Nanobody substitutions against holo-[acyl-carrier-protein] synthase

The target is bacterial holo-[acyl-carrier-protein] synthase: MQTAHIGTDIIEISRIRKAIKAHSQRILNKIFTKREQEYCLSLTNPYPSFAARFAAKEAVAKALGTGIGKVVRWKDIEILKSSKHPEVYLPERVYKELGISKVLLSISHSREYATAVAVTLI

The starting binder is a nanobody, numbered straight along its chain rather than by an antibody scheme: DVQLVESGGGLVQAGGSLRVSCAASGRTSSIDVMGWFRQAPGKEREFVAAIMLSIERTYYADSVKGRFTISRDSAKNTVYLQMNSLKPEDTAVYYCAADTTTLGRMPRDEEAYDYWGQGTQVTVSS

The two are predicted to dock like this:
């Protein structure tokens, strides 16, 4: 039996906005999948949603125990909207390598901050 | 072309502090991530800390969290690693690294870094 692990992250939305404005498509392609970019850019104000997905990827990587690196890369973690809550998509190899069955995610943002909490289940 | 020069290494007693720095020169405008790695004798090089300049986000290895702080001087292309509460296990050659490519930015993955300094020795005596 293995216990669930938890990860959390928070980031100022302005940091994401500034980075995207300064680096444009380069930073978008570095961190976000095409589907994530298409969804966020469809919004009148995309920056809270980008910031929330950045925080979500960090929180998931922390809950997995790896951080963002060789085992789990930025775009290996895909956060897509569903009717009830954000959904986390990971490659099957990550589930198998780390021995996890599911990742739960919650995200929220204010005008200034985006935050995420991730829980891994065995 | 980016050149990285580390400085500030030395000998320090356990519990002490030391600050190492890494000065970047050349085509520095393309640098996005700067990081510190270390290699102790007989061990593999390991991640210590990194700063992603575009988002101003810092990352730390668990073994150094709360003791080490990475920072940068925005007026210079220089990053610092403030090392407090040093332990003999922190003894290593500390390498500065930089990523200037459009490849994925994996702060903890040494293979993601394009440029490396020659290292500076930090020795922590007991």
């Amino acid at each position: 039996m293995q216990t669930a692990h938890i990860g959390t992250d928070i980031i100022e939305i302005s940091r994401i906005r500034k980075a995207i404005k300064a680096h444009s498509q380069r930073i978008l392609n570095k961190i976000f999948t095409k589907r994530e970019q298409e969804y966020c850019l469809s919004l009148t104000n995309p920056y809270p949603s980008f910031a929330a997905r950045f925080a979500a990827k960090e929180a998931v990587a922390k809950a997995l125990g790896t951080g963002i690196g060789k085992v789990v890369r930025w775009k290996d973690i895909e956060i897509l909207k569903s009717s009830k809550h954000p959904e986390v998509y990971l490659p099957e190899r990550v589930y198998k390598e780390l021995g996890i069955s599911k990742v739960l995610l919650s995200i929220s943002h204010s005008r200034e901050y985006a935050t995420a909490v991730a829980v891994t289940l065995i | 072309d980016v050149q990285l020069v580390e400085s500030g290494g030395g000998l320090v007693q356990a519990g002490g502090s030391l600050r190492v720095s890494c000065a970047a020169s050349g085509r520095t405008s393309s640098i996005d991530v700067m990081g510190w790695f270390r290699q102790a004798p007989g061990k593999e090089r390991e991640f210590v800390a990194a700063i992603m300049l575009s988002i101003e986000r810092t990352y730390y290895a668990d073994s150094v969290k709360g003791r080490f702080t990475i920072s940068r001087d925005s007026a210079k292309n220089t990053v610092y690693l403030q090392m407090n509460s040093l332990k003999p296990e922190d003894t290593a050659v500390y390498y500065c690294a930089a990523d200037t490519t459009t490849l994925g930015r994996m702060p903890r993955d040494e293979e993601a870094y394009d440029y490396w300094g020659q290292g500076t020795q930090v020795t922590v005596s007991s």

Every structure and outcome here is computed, and nothing said about binding has been measured.

1. With the starting nanobody as the reference, how does S30K+R57S+R108A fare? It scores below the reference. The substitutions add a positive charge in CDR1 and remove one each from CDR2 and CDR3. Neither the starting design nor this variant has a reliable modelled position on the target, so there are no contacts to explain the drop.

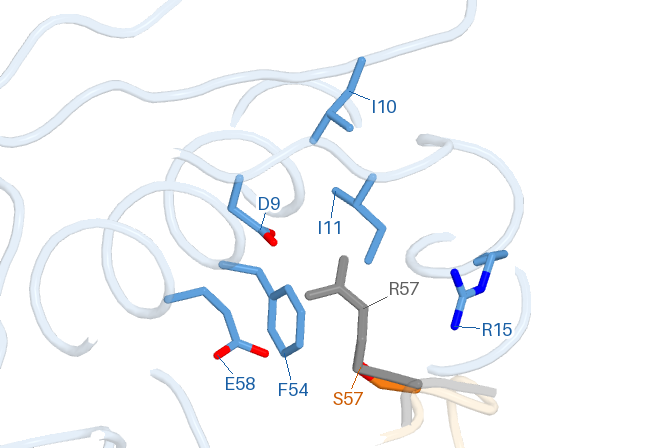
The binder's R57S is shown near target D9, I11, F54 and E58, with the old side chain in gray, the new one in orange and target residues in blue. Dashes in these pictures mark polar contacts in a single prediction; some don't hold up in repeat predictions, and the text doesn't count them.

2. What comes of S30G+Y59A? The pair ranks lower, and the starting design remains the reference. Glycine makes the binder's CDR1 backbone more flexible, while alanine strips an aromatic ring and its hydroxyl from CDR2. The placement on the target is still uncertain, so neither change can be tied to a lost interaction.

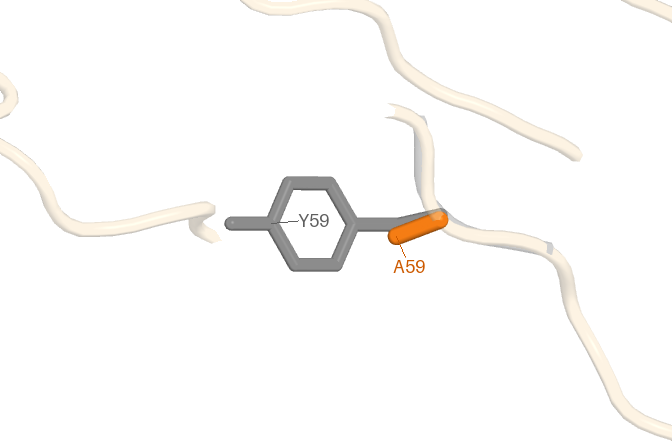
Y59A is shown with the old binder laid onto the new pose, and no target residue lies close enough to be drawn.

3. How does R57I compare on its own? The calculation disfavors it. A long, positively charged CDR2 side chain becomes a branched hydrophobic one that cannot form salt bridges. Because this is the only substitution, the result suggests that arginine suits the position better than isoleucine, though without a dependable model of the complex the reason stays open.

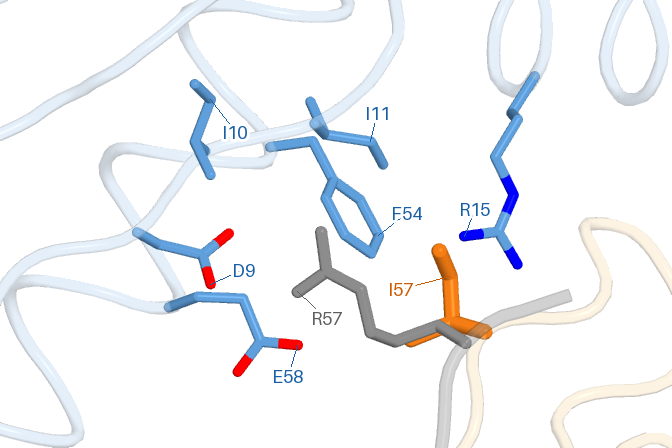
The binder's R57I appears with target D9, I10, I11, R15, F54 and E58.

4. Where does D32Q+S54Y+T101W land? It comes out behind in the prediction. The binder loses a negative charge in CDR1 and gains large aromatic side chains in CDR2 and CDR3. Such rings can bury a good deal of surface when they have a place to sit, but no settled binding arrangement emerges, and the three effects cannot be separated.

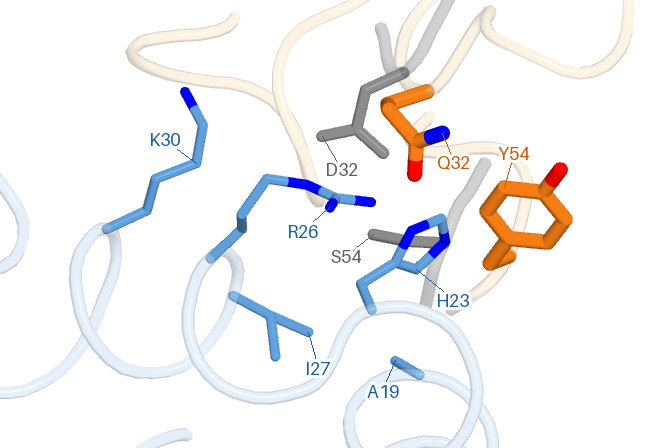
The binder's S54Y and D32Q are drawn with target A19, H23, R26, I27 and K30.

5. What happens when CDR3 takes T101Y+R105E+R108Q? The variant scores below the starting design. The loop gains a ring and becomes considerably more negative, with one arginine turned acidic and another made neutral. The model still cannot place the nanobody with any certainty, so this says little about which charges the target prefers.

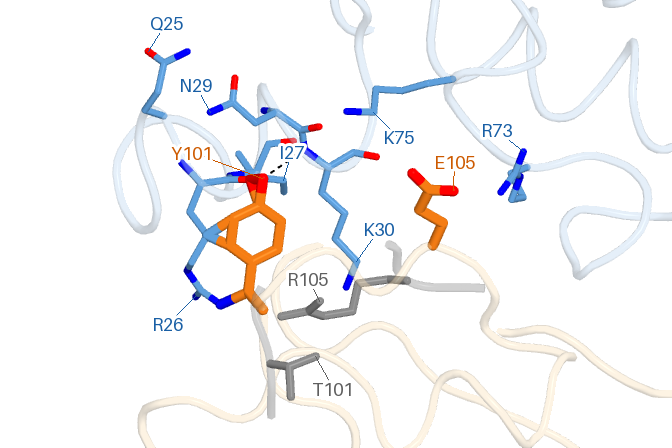
The binder's R105E and T101Y are shown among target residues including R26, K30, R73 and K75.

6. How does the calculation treat D32M+S54R+R105P? It ranks this combination lower. Methionine replaces a CDR1 acid, arginine replaces a small CDR2 serine, and proline restricts the CDR3 backbone while removing a charge. The complex remains poorly defined and offers no structural explanation.

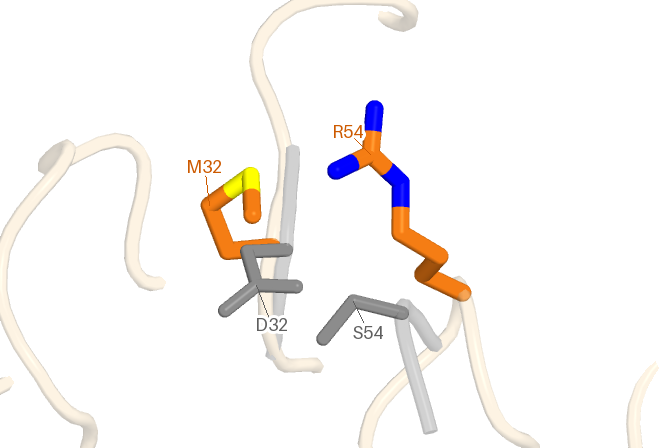
S54R and D32M are shown with the old binder laid onto the new pose, with no target residue near enough to draw.

7. What is the result of D32Y+S54R+R108K? It is disfavored, leaving the reference unchanged. The arginine in CDR2 is now paired with an aromatic residue in CDR1 and a conservative swap in CDR3, again without a trustworthy placement. Steps 4, 6 and 7 all remove the binder's D32, but all also alter its S54, so the losses cannot be assigned to either position.

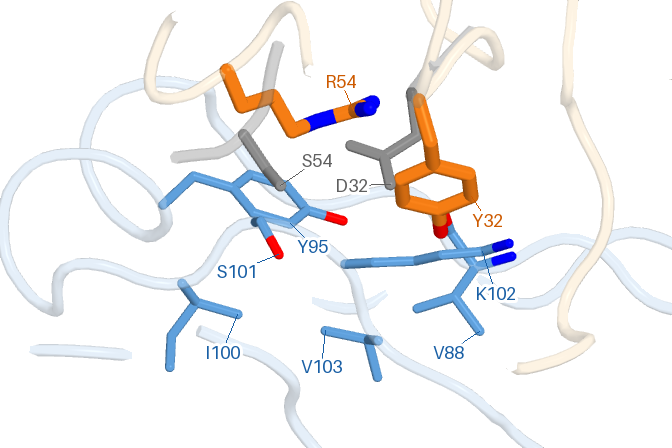
S54R and D32Y, with the old binder laid onto the new pose, are drawn near target V88, Y95 and I100 through V103.

8. What does the single substitution V33D do? It scores far above the starting design and becomes the reference. With valine at this CDR1 position the nanobody has no well-defined site; with aspartate it does, and D33 forms a salt bridge with K30 on a target helix. In this model the binder's D32 pairs with target R26 and its D99 also pairs with K30, so a cluster of acids faces a basic patch. The gain belongs to V33D alone, and the likely reason is that the added charge completes this match where valine could not.

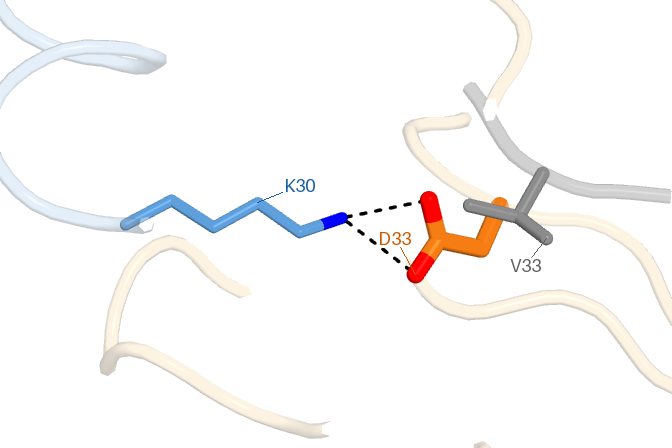
The binder's V33D is shown beside target K30.

9. Against the V33D reference, how does G104T rank? Lower, so glycine stays. In CDR3, G104 lies in light contact with target K30, R73, W74 and K75, whereas threonine keeps only a faint touch on K30. A plausible reading is that the loop needs glycine's small size or backbone freedom to sit properly against this stretch of the target.

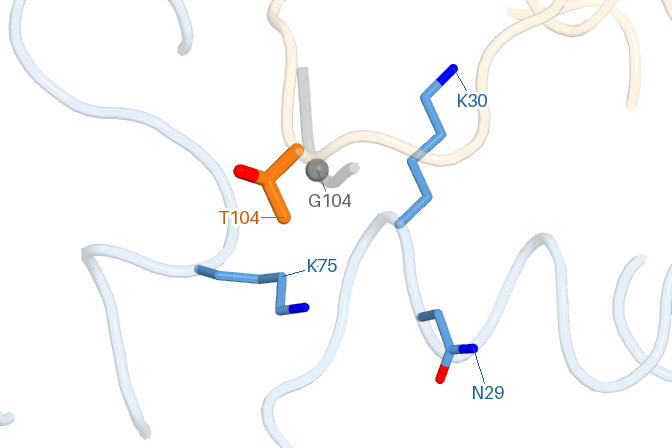
The binder's G104T is drawn with target N29, K30 and K75.

10. What follows from E56N+Y59K+M106Y? The variant falls far behind in the prediction and is dropped. In the reference, CDR2 residue E56 grazes target R15, Y59 rests against target E58 and hydrogen-bonds to it, and CDR3 residue M106 brushes target I68, G69 and W74. After the substitutions, the nanobody can no longer be placed reliably. Y59 has the most substantial contacts of the three, which makes its removal a suspect, but this step does not isolate it.

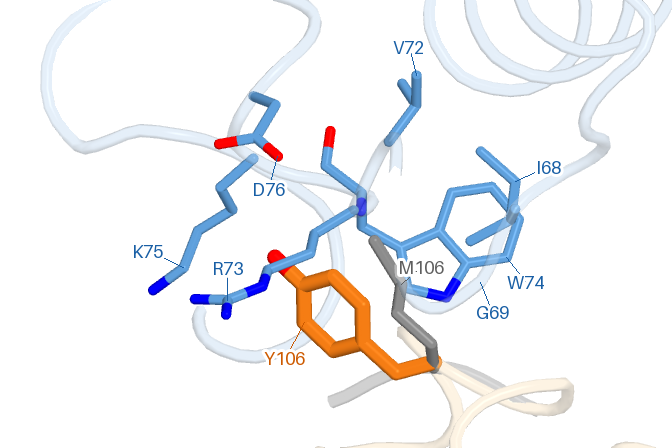
M106Y is shown with the variant laid onto the earlier design's pose, near target I68, G69, R73 and W74.

11. How does S54G+T100Y turn out? It scores below the reference. The binder's S54 in CDR2 sits against target H23, while glycine only skims H23 and A19. In CDR3, the backbone of T100 hydrogen-bonds to target R26, but tyrosine holds no consistent contact. The binder's Y59 also loses its close fit against target E58, as does P107 against target I68. These more distant losses suggest that the nanobody shifts on the surface, though either substitution could be responsible.

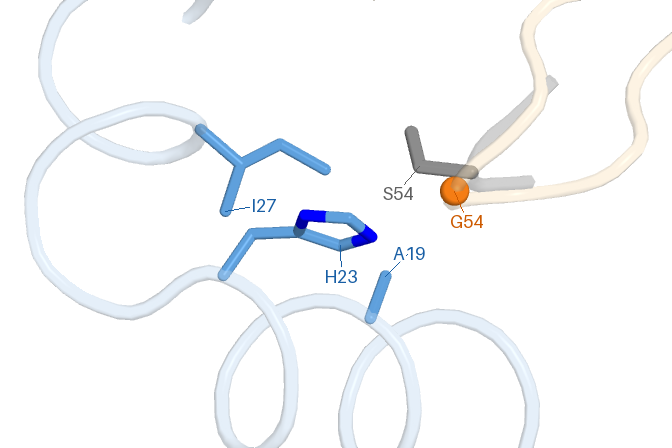
The binder's S54G appears with target A19, H23 and I27.

12. Where does T102I+G104F+D109V place the design? Far lower than the reference, which stands. Before the change, T102 leans on target R26, G104 lies lightly along target K30 and R73 through K75, and D109 meets target G69 and K70. With all three CDR3 positions made hydrophobic, the model loses its defined binding arrangement. A phenyl ring may be hard to accommodate in place of glycine, in keeping with step 9, but the other two substitutions may contribute as well.

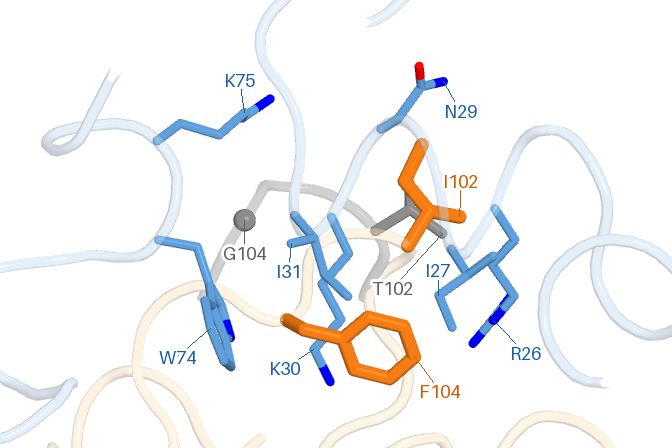
G104F and T102I are shown with the variant laid onto the earlier design's pose, near target R26, K30, W74 and K75.

13. What does the calculation make of D32E+G104E+D109N? It strongly disfavors the set. The binder's E32 keeps the salt bridge that D32 makes with target R26 and adds one with K30. E104 presses against target R73, W74 and K75 and hydrogen-bonds to the backbone of the latter two, while N109 retains target K70 but not G69. Elsewhere, the binder's D99 loses its salt bridge with K30, and P107 loses I68. The new acids may displace an existing pairing instead of adding to it, but the contacts do not account well for so large a drop. A residue that gains interactions does not guarantee a design that ranks higher.

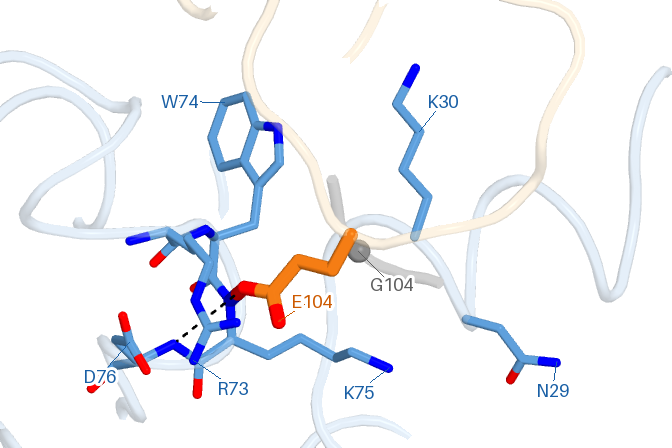
The binder's G104E is drawn with target K30, R73, W74 and K75 and their neighbors.

14. How does D32N+T100G compare? It comes out behind and is not kept. Asparagine is close to aspartate in shape but has no charge, and the CDR1 salt bridge with target R26 fades to weak contact with R26 and K30. Glycine in CDR3 loses the backbone hydrogen bond from T100 to R26, much as tyrosine does in step 11. The binder's S54 gains contact with target A19, evidently without compensating. Both substitutions loosen the hold on R26, which suggests that this arginine is an important anchor.

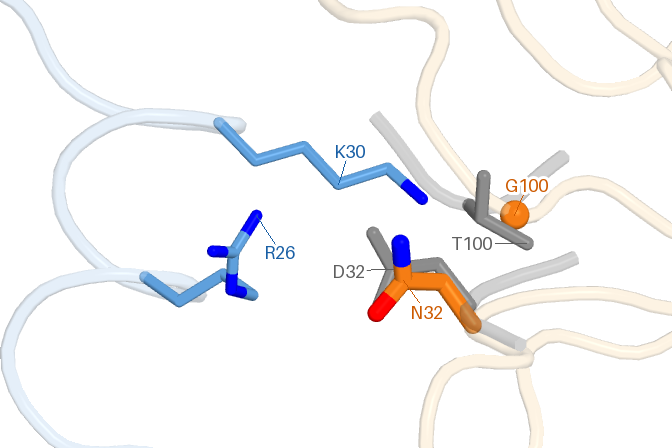
The binder's D32N and T100G are shown with target R26 and K30.

15. What is the effect of S54F+D109T? The pair ranks far higher, and the new reference carries both along with V33D. Where serine meets only target H23, the binder's F54 lies against H23, R26 and I27. T109 keeps the contacts that D109 has with target G69 and K70. The binder's S29 gains a backbone hydrogen bond to target R26, D32 settles against target K30, and M52 meets the target's own F54, although P107 loses target I68. The ring covering more of the helical surface is the likeliest source of the gain, but it is not tested alone. The similar tyrosine in step 4 brings no such benefit, perhaps because that variant lacks both D32 and D33.

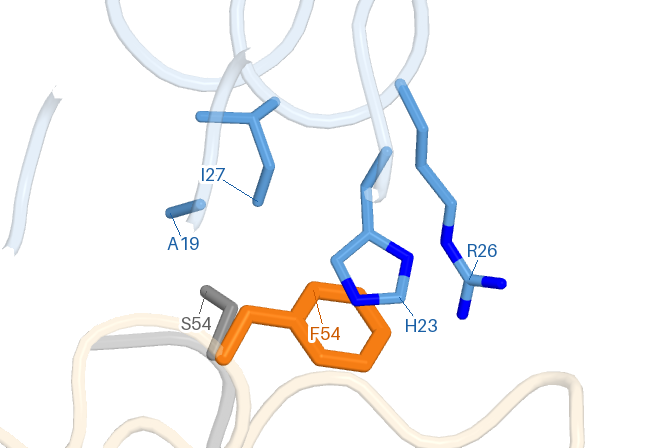
The binder's S54F is drawn with target A19, H23, R26 and I27.

16. How does L103N+M106F+T109Y fare against this reference? It is favored by the calculation, and all three CDR3 substitutions are kept. L103 only grazes target R73, whereas N103 hydrogen-bonds to it through the backbone. M106, by now resting against target A61 and W74, becomes a phenylalanine that also reaches K57, R73 and I77. Y109 lies against target I68 and G69 in place of threonine's G69 and K70. The binder's I31 also gains a backbone hydrogen bond to target R26, and R105 comes to rest on target R73. Fuller burial of nonpolar surface probably helps, though no one substitution can take the credit. Tyrosine at binder position 106 accompanies a large loss in step 10, so either its hydroxyl or the other changes there may matter.

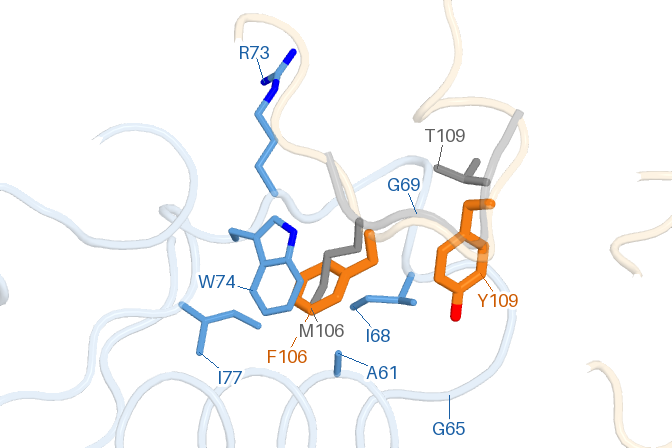
The binder's M106F and T109Y appear with target residues including A61, I68, G69, W74 and I77.

The best design overall comes from step 16. It differs from the start by V33D+S54F+L103N+M106F+D109Y, ranks far above it, and has a confidently predicted interface.

Its sequence is: DVQLVESGGGLVQAGGSLRVSCAASGRTSSIDDMGWFRQAPGKEREFVAAIMLFIERTYYADSVKGRFTISRDSAKNTVYLQMNSLKPEDTAVYYCAADTTTNGRFPRYEEAYDYWGQGTQVTVSS

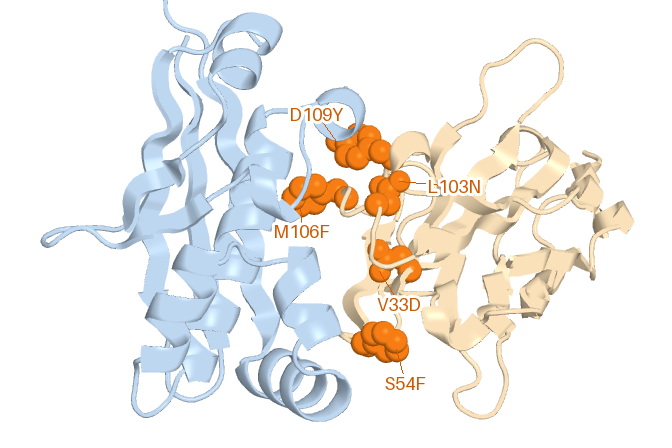
The whole final complex is shown with the target in pale blue, the binder in pale orange and the side chains that differ from the start as orange spheres.

Above all, the predictions favor acidic side chains facing the target's R26 and K30. Aspartate at binder position 33 has the clearest support, with D32 and D99 completing the cluster and the backbone of binder residues 29 to 31 hydrogen-bonding to R26. Around this anchor they favor nonpolar bulk at particular sites, though these substitutions are only tested in combination: phenylalanine at binder position 54 against target H23 and I27, phenylalanine at 106 against target A61, W74 and I77, and tyrosine at 109 against target I68 and G69.

The favored design also keeps the binder's R57, which forms salt bridges with target D9 and E58, and its Y59, which hydrogen-bonds to E58. Glycine at binder position 104 makes a backbone-to-backbone hydrogen bond with target W74, and every replacement tried there ranks lower, alone or in combination. The predictions argue against putting a side chain at that position, against sets of substitutions that weaken the hold on target R26 or K30, and against adding charge or hydrophobic bulk without regard to the contacts already in place.